Antibody variants against a Streptomyces CdiA-CT RNase A domain

This site asks a binder to pair with a cluster of flexible arginines and lysines while also covering the nonpolar side chains and exposed strand backbone between them. The target is a bacterial CdiA-CT RNase A domain-containing protein from an unclassified Streptomyces, and the sequence may represent only one domain. All structures and binding outcomes here are predictions, with no measurements behind them.

Target: MRAEPERDTVSRYVDEASAQKATDGVVLMRQKEIEAWLARNRSRKLELEAHFDDHTGLSLSRANFVQGAPPEWVKGARVILKRDPSAEMGYRVLTSYPVP

Starting antibody Fv: VH: QVQLLESGGKLVKPGGSLRLSCAASGFTFSTSAMIWIRQAPGKGLEWISYIDSAGTQIIYADSLMGRFTISRDNAKNSLYLQMNSLRTEDTAVYYCARENDENISGNFTEDKGLHWGQGTLVTVSS VL: DIVMTQSPLSLPVTPGEPASISCRSSQSVLMGDGVNFLEWYLQKPGQSPQLLIYLASNRFSGVPDRFSGSGSGTDFTLKISRVEAEDAGVYYCMQDKDDPMTFGGGTKVEIK

A model of the two together, with the target as the first chain:
């Protein structure tokens, strides 16, 4: 009997400094997309992704977890923003996590 | 500790107007997005409108566009719904709601659904 | 708009027995490959709705661990492992991925 998965991949940054560095990096690299999103007054959320030369954190797919494989180091990060005009930048970070 | 108290619901005739208020306490209102949701008697929940913390992004349900106006006064910690051209199908309990946010660390926050007020009954009948 | 469809519409349950409520969305509420913007609310008789589950599976503070949410994409389930009398009411799923946010039609849980 197969249980329905809640997530296909579990990932984490190794500490707050790594999380902040990767998140700031994604925001910097995707600045034009953020500016267009803020100007258009459309959706309340924006998904961003970027990749770096250094590792961002650890990631473990459901398939690899079932097989007992260890987490992998990855170099990408995904950030979801939420529009918030009370924040200095006009948005706040809703979630951030490493990705392959 | 978070409290939302709706008021202004009453009996009005079709074609009439009514302004609902929602008084907020126990949180920083000026940084919270706010929502109106209604529930007709014996029926389900229907989202009506959203307003961001500054009143710069406002969204309405398509079926209600043009008849209802959401607004806020951050100095008074108050949310409003101006309802015009009321119809019998607008009869409902009207709830205000706030988005629950939790600051995790630094500039990271986590949305944890909605906190609802107690509701105010609007009855539109001849 | 994303249409949320719940089943069953009515669910009579004997105290102490499990209950299961299904919610299906007309479009995926998964954003990226990891975040489902799906919430569950309970409206007890005479009360306003209260949050049980956010992001498909996270229990809100103070919610008993007999409540659990699961699913991804378009198919979601709320389970109550051992129903208690206080669990009676109407359960709603809600998506917050796309504007406007939308609710399921509700599932009325009644204690027999």
């Amino acid at each position: 009997m197969r249980a329905e998965p809640e997530r296909d991949t579990v990932s984490r940054y190794v500490d707050e400094a790594s999380a902040q560095k990767a998140t700031d990096g994604v925001v910097l690299m995707r600045q034009k997309e953020i500016e267009a999103w803020l100007a258009r007054n459309r959706s309340r959320k924006l998904e961003l992704e970027a990749h770096f030369d250094d590792h961002t954190g650890l990631s473990l797919s459901r398939a690899n977890f079932v097989q007992g494989a260890p987490p992998e180091w990855v170099k990408g990060a995904r950030v979801i923003l939420k529009r918030d005009p009370s924040a200095e930048m006009g948005y706040r970070v809703l979630t951030s996590y490493p990705v392959p | 500790q978070v409290q939302l108290l709706e008021s202004g619901g009453k009996l009005v005739k079709p074609g009439g107007s009514l302004r609902l208020s929602c008084a907020a306490s126990g949180f920083t209102f000026s940084t919270s997005a706010m929502i109106w949701i209604r529930q007709a008697p014996g029926k389900g929940l229907e989202w009506i409108s959203y307003i961001d913390s500054a009143g710069t992004q406002i969204i309405y349900a398509d079926s209600l566009m043009g008849r209802f106006t959401i607004s806020r006064d951050n100095a008074k910690n108050s949310l409003y719904l101006q309802m015009n051209s009321l119809r019998t199908e607008d009869t409902a309990v009207y709830y205000c709601a706030r988005e629950n946010d939790e600051n995790i660390s630094g500039n990271f926050t986590e949305d944890k659904g909605l906190h609802w007020g107690q509701g105010t009954l609007v009855t539109v009948s001849s | 708009d994303i249409v949320m469809t719940q089943s069953p519409l009515s669910l009579p349950v004997t105290p102490g027995e499990p209950a299961s409520i299904s919610c299906r969305s007309s479009q995926s509420v998964l954003m990226g490959d990891g975040v489902n913007f799906l919430e569950w609310y309970l409206q007890k008789p005479g009360q306003s709705p209260q949050l049980l589950i956010y992001l498909a599976s996270n229990r809100f503070s103070g919610v008993p661990d007999r409540f659990s949410g699961s699913g991804s994409g378009t198919d979601f389930t709320l389970k109550i492992s051992r129903v208690e009398a206080e669990d009676a009411g109407v359960y709603y799923c809600m998506q917050d991925k796309d504007d406007p946010m939308t609710f399921g039609g509700g599932t009325k849980v009644e204690i027999k």

Numbering is sequential along each chain. Antibody residues are marked heavy or light, and unmarked residues belong to the target.

Trial 1. The change light D33E lengthens a CDR-L1 aspartate that forms a salt bridge with R78. Following this change, predicted binding is essentially unaltered, and the starting design remains the running best. The glutamate gives up the bridge and makes a backbone hydrogen bond to Y97. Contacts also shift elsewhere, so the bridge may be dispensable or its loss offset.

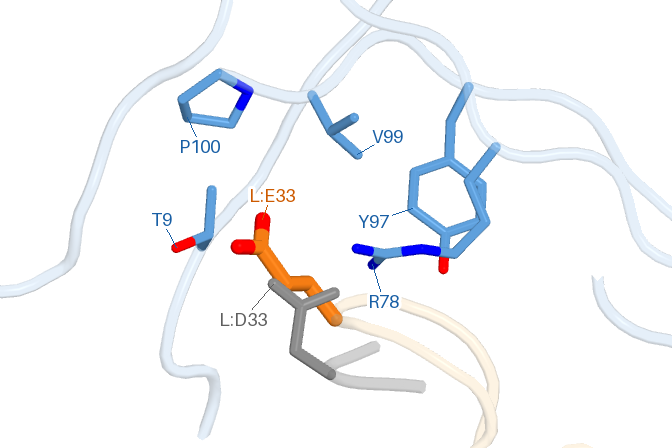
Light D33E near T9, R78, Y97, V99 and P100, with the old side chain gray, the new one orange and target residues blue. These views use one predicted model apiece and draw its polar contacts as dashes; only those that persist from model to model count as bonds in the text.

Trial 2. Light M101Y replaces a CDR-L3 methionine that only grazes R44. In this variant, the modelled bond with the target is stronger, and the change is carried forward. The tyrosine lies against R44 and hydrogen-bonds to it. Heavy Y50 also gains a hydrogen bond to R44, while light D96 loses its salt bridge there. A ring with a hydroxyl probably suits arginine by engaging both its flat surface and its polar edge.

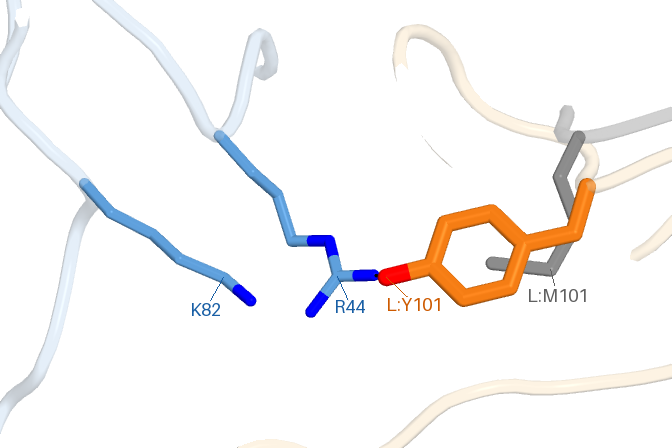
Light M101Y with R44 and K82.

Trial 3. Light G34R adds a side chain to a CDR-L1 glycine that has no persistent target contact in the running best. The change produces tighter predicted binding and is retained. The arginine rests on Y97 and hydrogen-bonds to the side chain and backbone of S11, despite the like charge of R7 nearby. Light V35 also regains contact with I80. Added packing or a less flexible loop could explain the gain.

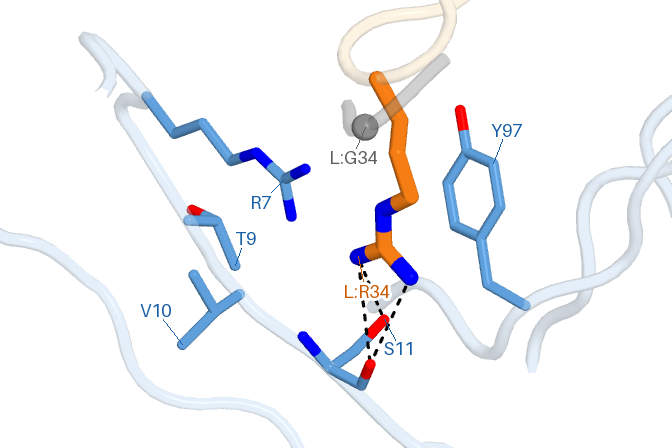
Light G34R with R7, T9, V10, S11 and Y97.

Trial 4. Heavy Y50W enlarges a CDR-H2 tyrosine that packs against R44 and hydrogen-bonds to it. Edited this way, the binder is expected to bind less strongly, and the tyrosine stays. Tryptophan preserves the packing but loses the hydrogen bond, suggesting that the hydroxyl matters more than ring area.

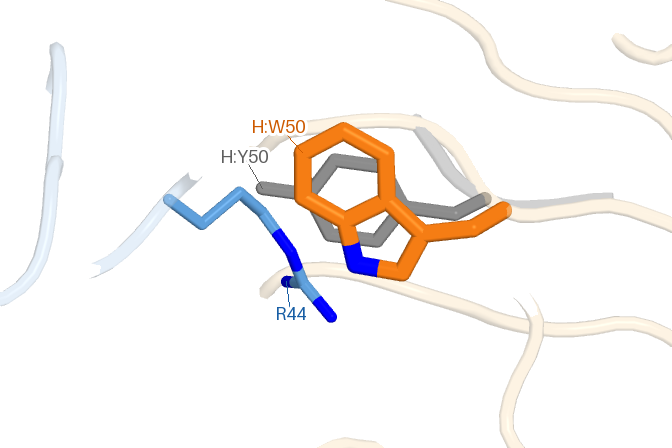
Heavy Y50W with R44.

Trial 5. Light R34A shortens the arginine that touches S11 and Y97 and lies near R7. Following this change, computed binding is about the same, and the arginine is kept. Alanine still touches Y97 but makes no hydrogen bonds to S11. The advantage over glycine therefore seems to come from Y97 contact or loop restraint, although relief of repulsion from R7 could mask some loss.

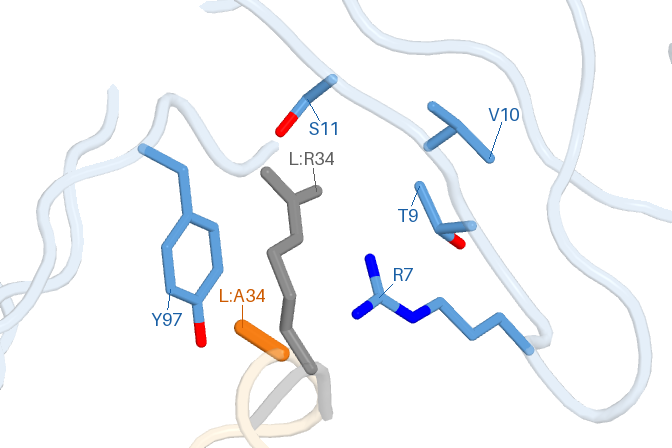
Light R34A with R7, T9, V10, S11 and Y97.

Trial 6. Heavy S105R replaces a CDR-H3 serine in marginal contact with E16. The variant's predicted bond is about as strong as in the running best, which stands. The arginine leans on this helical glutamate without forming a salt bridge, so the opposite charges apparently contribute little.

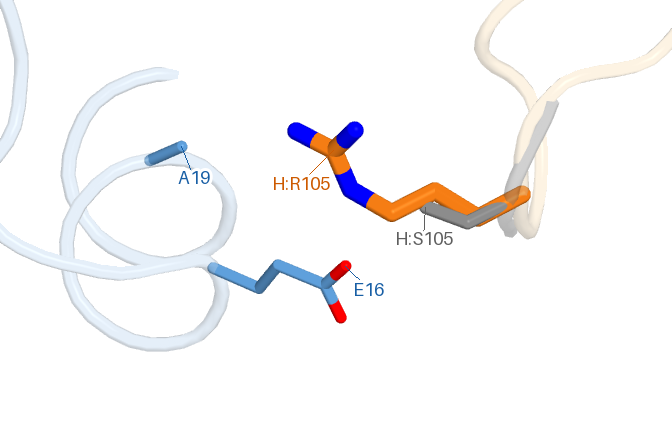
Heavy S105R with E16 and A19.

Trial 7. Heavy T109V removes the hydroxyl from a CDR-H3 threonine that hydrogen-bonds to R92, packs against it and pairs backbone to backbone with V93. Compared with the running best, it gives roughly equivalent modelled binding and is not adopted. Valine contacts R92 and L94 and keeps the backbone pairing, so the hydroxyl appears dispensable.

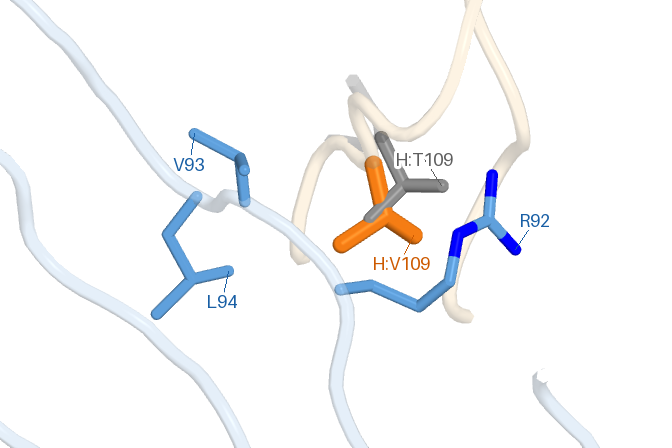
Heavy T109V with R92, V93 and L94.

Trial 8. Light G32K replaces a CDR-L1 glycine whose backbone hydrogen-bonds to E47. With this change, the binder is predicted to bind far less strongly, and glycine is retained. The lysine presses against E47 and R78, bringing like charges together at R78. The backbone hydrogen bond disappears, as does the salt bridge from light D33 to R78. Crowding and repulsion probably disturb the loop.

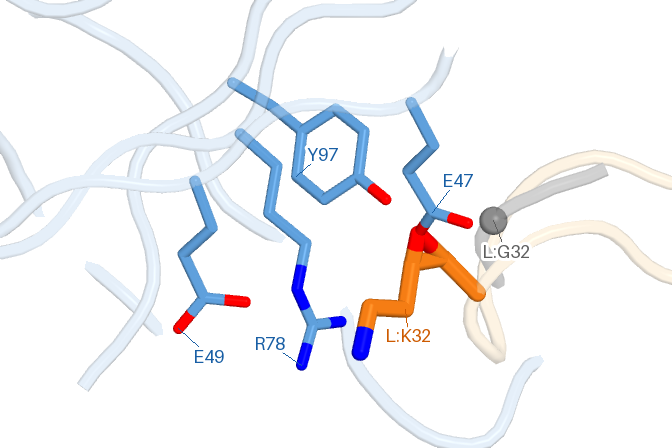
Light G32K with E47, E49, R78 and Y97.

Trial 9. Light K97R exchanges basic residues at a CDR-L3 position whose backbone hydrogen-bonds to K45. Following the exchange, predicted binding is practically unaltered, and lysine stays. Arginine maintains the same bond, consistent with either long side chain supporting this backbone arrangement.

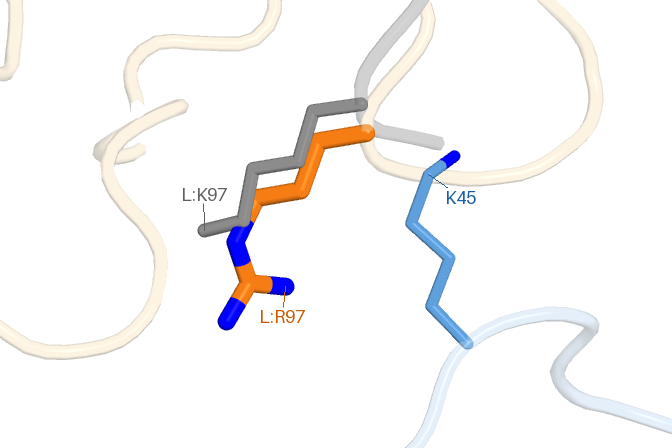
Light K97R with K45.

Trial 10. Heavy T109E puts an acid in place of the threonine that engages R92 and the V93 backbone. The variant's computed bond is weaker than in the running best, and it is set aside. Glutamate forms no salt bridge with R92 and only brushes L94. Both this position and heavy N107 lose their backbone pairing with V93, which is the likely cost.

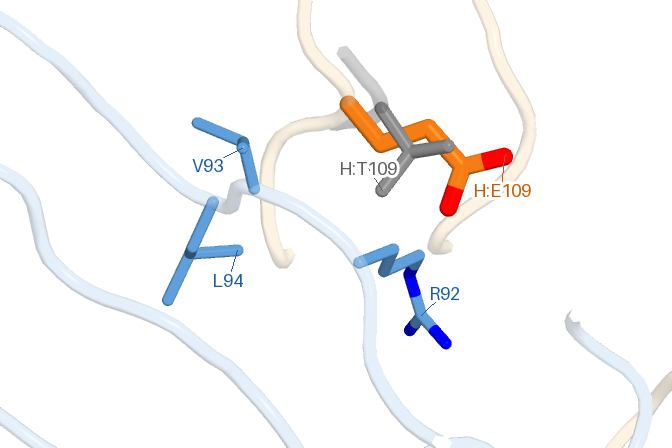
Heavy T109E with R92, V93 and L94.

Trial 11. Light K97S shortens the lysine whose backbone bonds to K45. Relative to the running best, it produces much looser predicted binding and is discarded. Serine scarcely reaches K45, the backbone bond is lost, and light R34 releases the S11 backbone. A long or basic side chain may hold CDR-L3 in shape, though the contacts alone do not explain so large a drop.

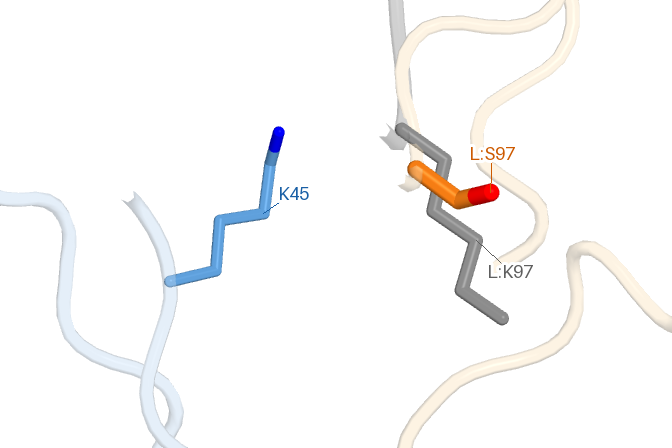
Light K97S with K45.

Trial 12. Light F37L replaces a CDR-L1 phenylalanine that lies against K45 and L94. So edited, the binder is expected to bind less strongly, and phenylalanine is kept. Leucine touches only K45, and heavy D101 and heavy T109 lose polar contacts with R92. The ring probably spans a nonpolar surface that leucine cannot cover.

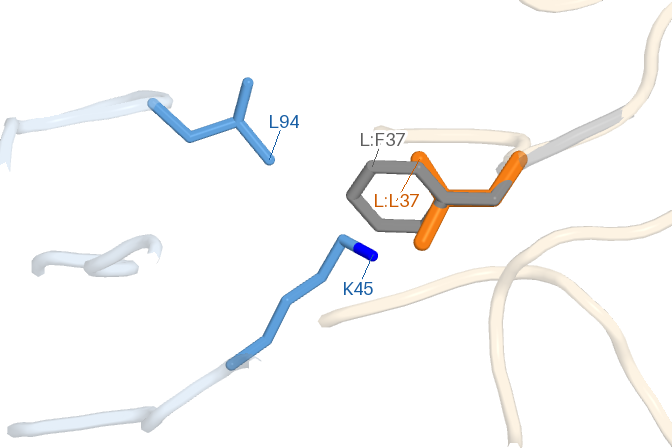
Light F37L with K45 and L94.

Trial 13. Heavy T109W places a bulky ring at the threonine contacting R92 and V93. Following this change, modelled binding is little altered, and the running best stands. Tryptophan rests against R92 and preserves the V93 pairing, suggesting that there is room for bulk but little reward for it.

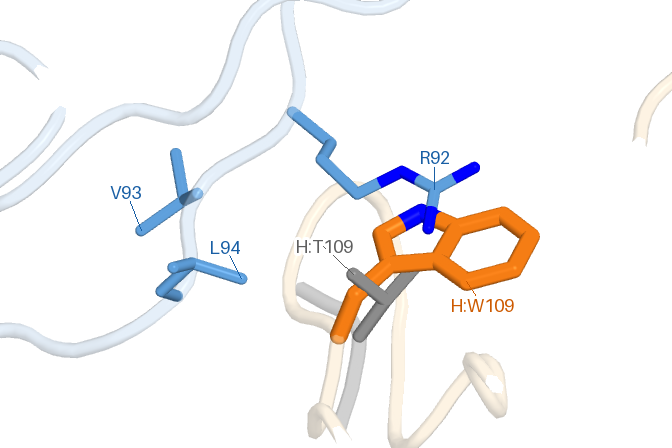
Heavy T109W with R92, V93 and L94.

Trial 14. Heavy T109R gives a positive charge to the same position beside R92 and V93. The variant's predicted bond is about as strong as in the running best, so threonine remains. Arginine packs against R92 despite their like charges and keeps the V93 pairing. Every tolerated replacement here preserves that pairing, which seems to matter more than charge complementarity.

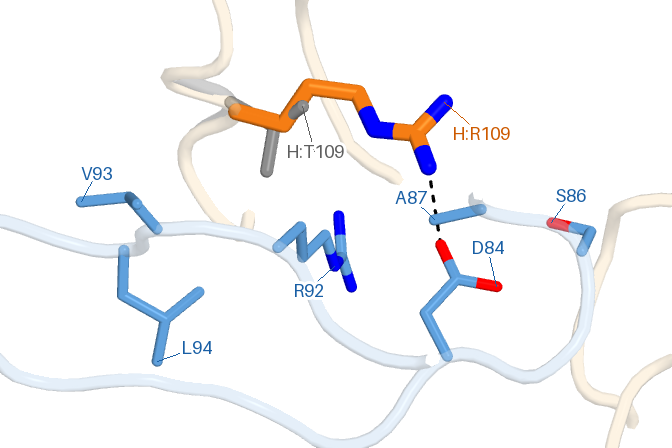
Heavy T109R with D84, S86, A87, R92, V93 and L94.

Trial 15. Heavy F108Y adds a hydroxyl to a CDR-H3 ring that contacts T23, V93 and S96. The change yields comparable computed binding and is not taken forward. Tyrosine stays on V93 and hydrogen-bonds to T23 but loses the S96 contact, apparently an even trade.

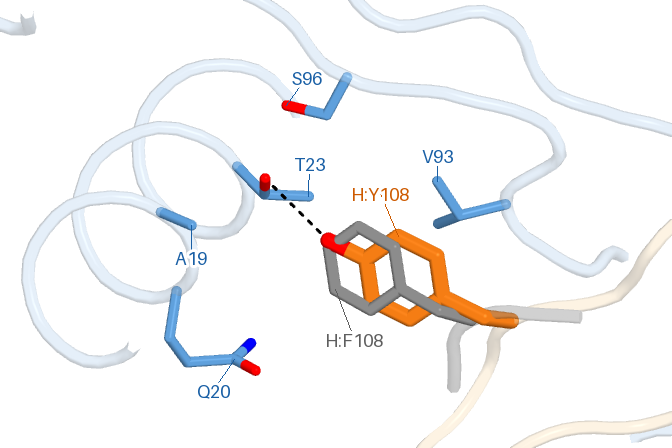
Heavy F108Y with A19, Q20, T23, V93 and S96.

Trial 16. Heavy D52W replaces a CDR-H2 aspartate that sits against P85. With this change, the binder is predicted to bind less strongly, and aspartate stays. Tryptophan reaches R44, R83 and P85, but heavy A54 loses its contact with P85. The wider coverage may fail to repay a shifted loop or the removal of an acid near a basic surface.

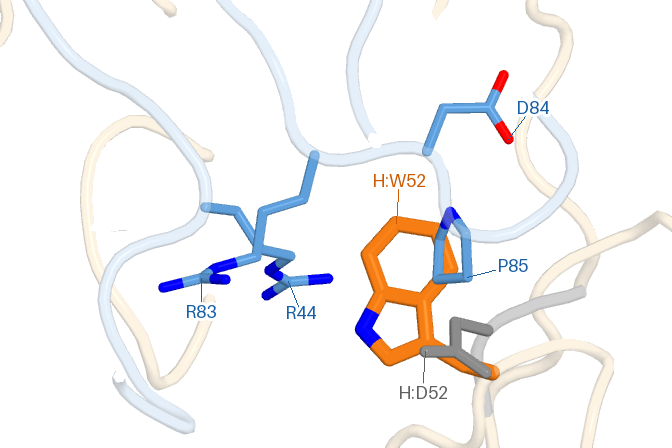
Heavy D52W with R44, R83, D84 and P85.

Trial 17. Heavy D52G removes the side chain that touches P85. Following this change, predicted binding is greatly reduced, and the running best is unchanged. Glycine makes no lasting target contact, and light K97 loses its backbone bond to K45. Since tryptophan also fares worse, aspartate may contribute charge or loop support as well as packing.

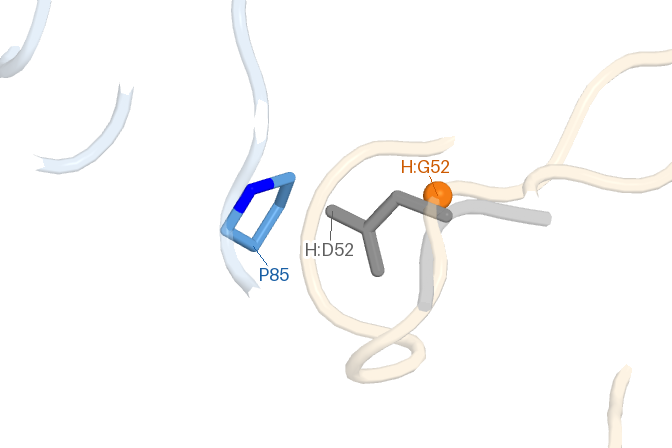
Heavy D52G with P85.

The best design overall carries light M101Y and light G34R. It is predicted to bind far better than the starting antibody, and its modelled interface is moderately confident.

Final design: VH: QVQLLESGGKLVKPGGSLRLSCAASGFTFSTSAMIWIRQAPGKGLEWISYIDSAGTQIIYADSLMGRFTISRDNAKNSLYLQMNSLRTEDTAVYYCARENDENISGNFTEDKGLHWGQGTLVTVSS VL: DIVMTQSPLSLPVTPGEPASISCRSSQSVLMGDRVNFLEWYLQKPGQSPQLLIYLASNRFSGVPDRFSGSGSGTDFTLKISRVEAEDAGVYYCMQDKDDPYTFGGGTKVEIK

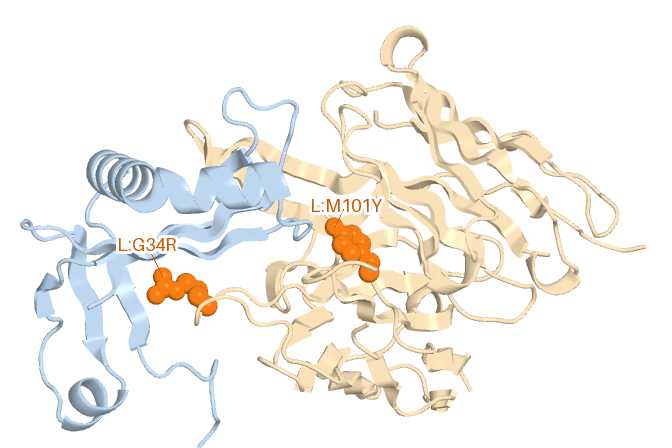
The final complex, with the target pale blue, the binder pale orange and the side chains that differ from the start as orange spheres.

The predictions favor tyrosines at heavy 50 and light 101 around R44, an aromatic ring at light 37 across K45 and L94, and aspartate at heavy 52 beside P85. They also favor glycine at light 32, lysine or arginine at light 97, and a side chain at light 34 that reaches Y97, where alanine suffices. Heavy 108 accepts phenylalanine or tyrosine, and heavy 109 accepts varied side chains provided its backbone stays paired with V93. Heavy E99, heavy D101, heavy D111 and light D99 supply salt bridges to R44, K82 and R92, although these acids are untested individually. The models disfavor lysine at light 32, serine at light 97, leucine at light 37, glutamate at heavy 109, tryptophan at heavy 50 or 52, and glycine at heavy 52. Overall, they favor preserving backbone hydrogen bonds and well-fitted rings over adding bulk or an opposite charge for its own sake.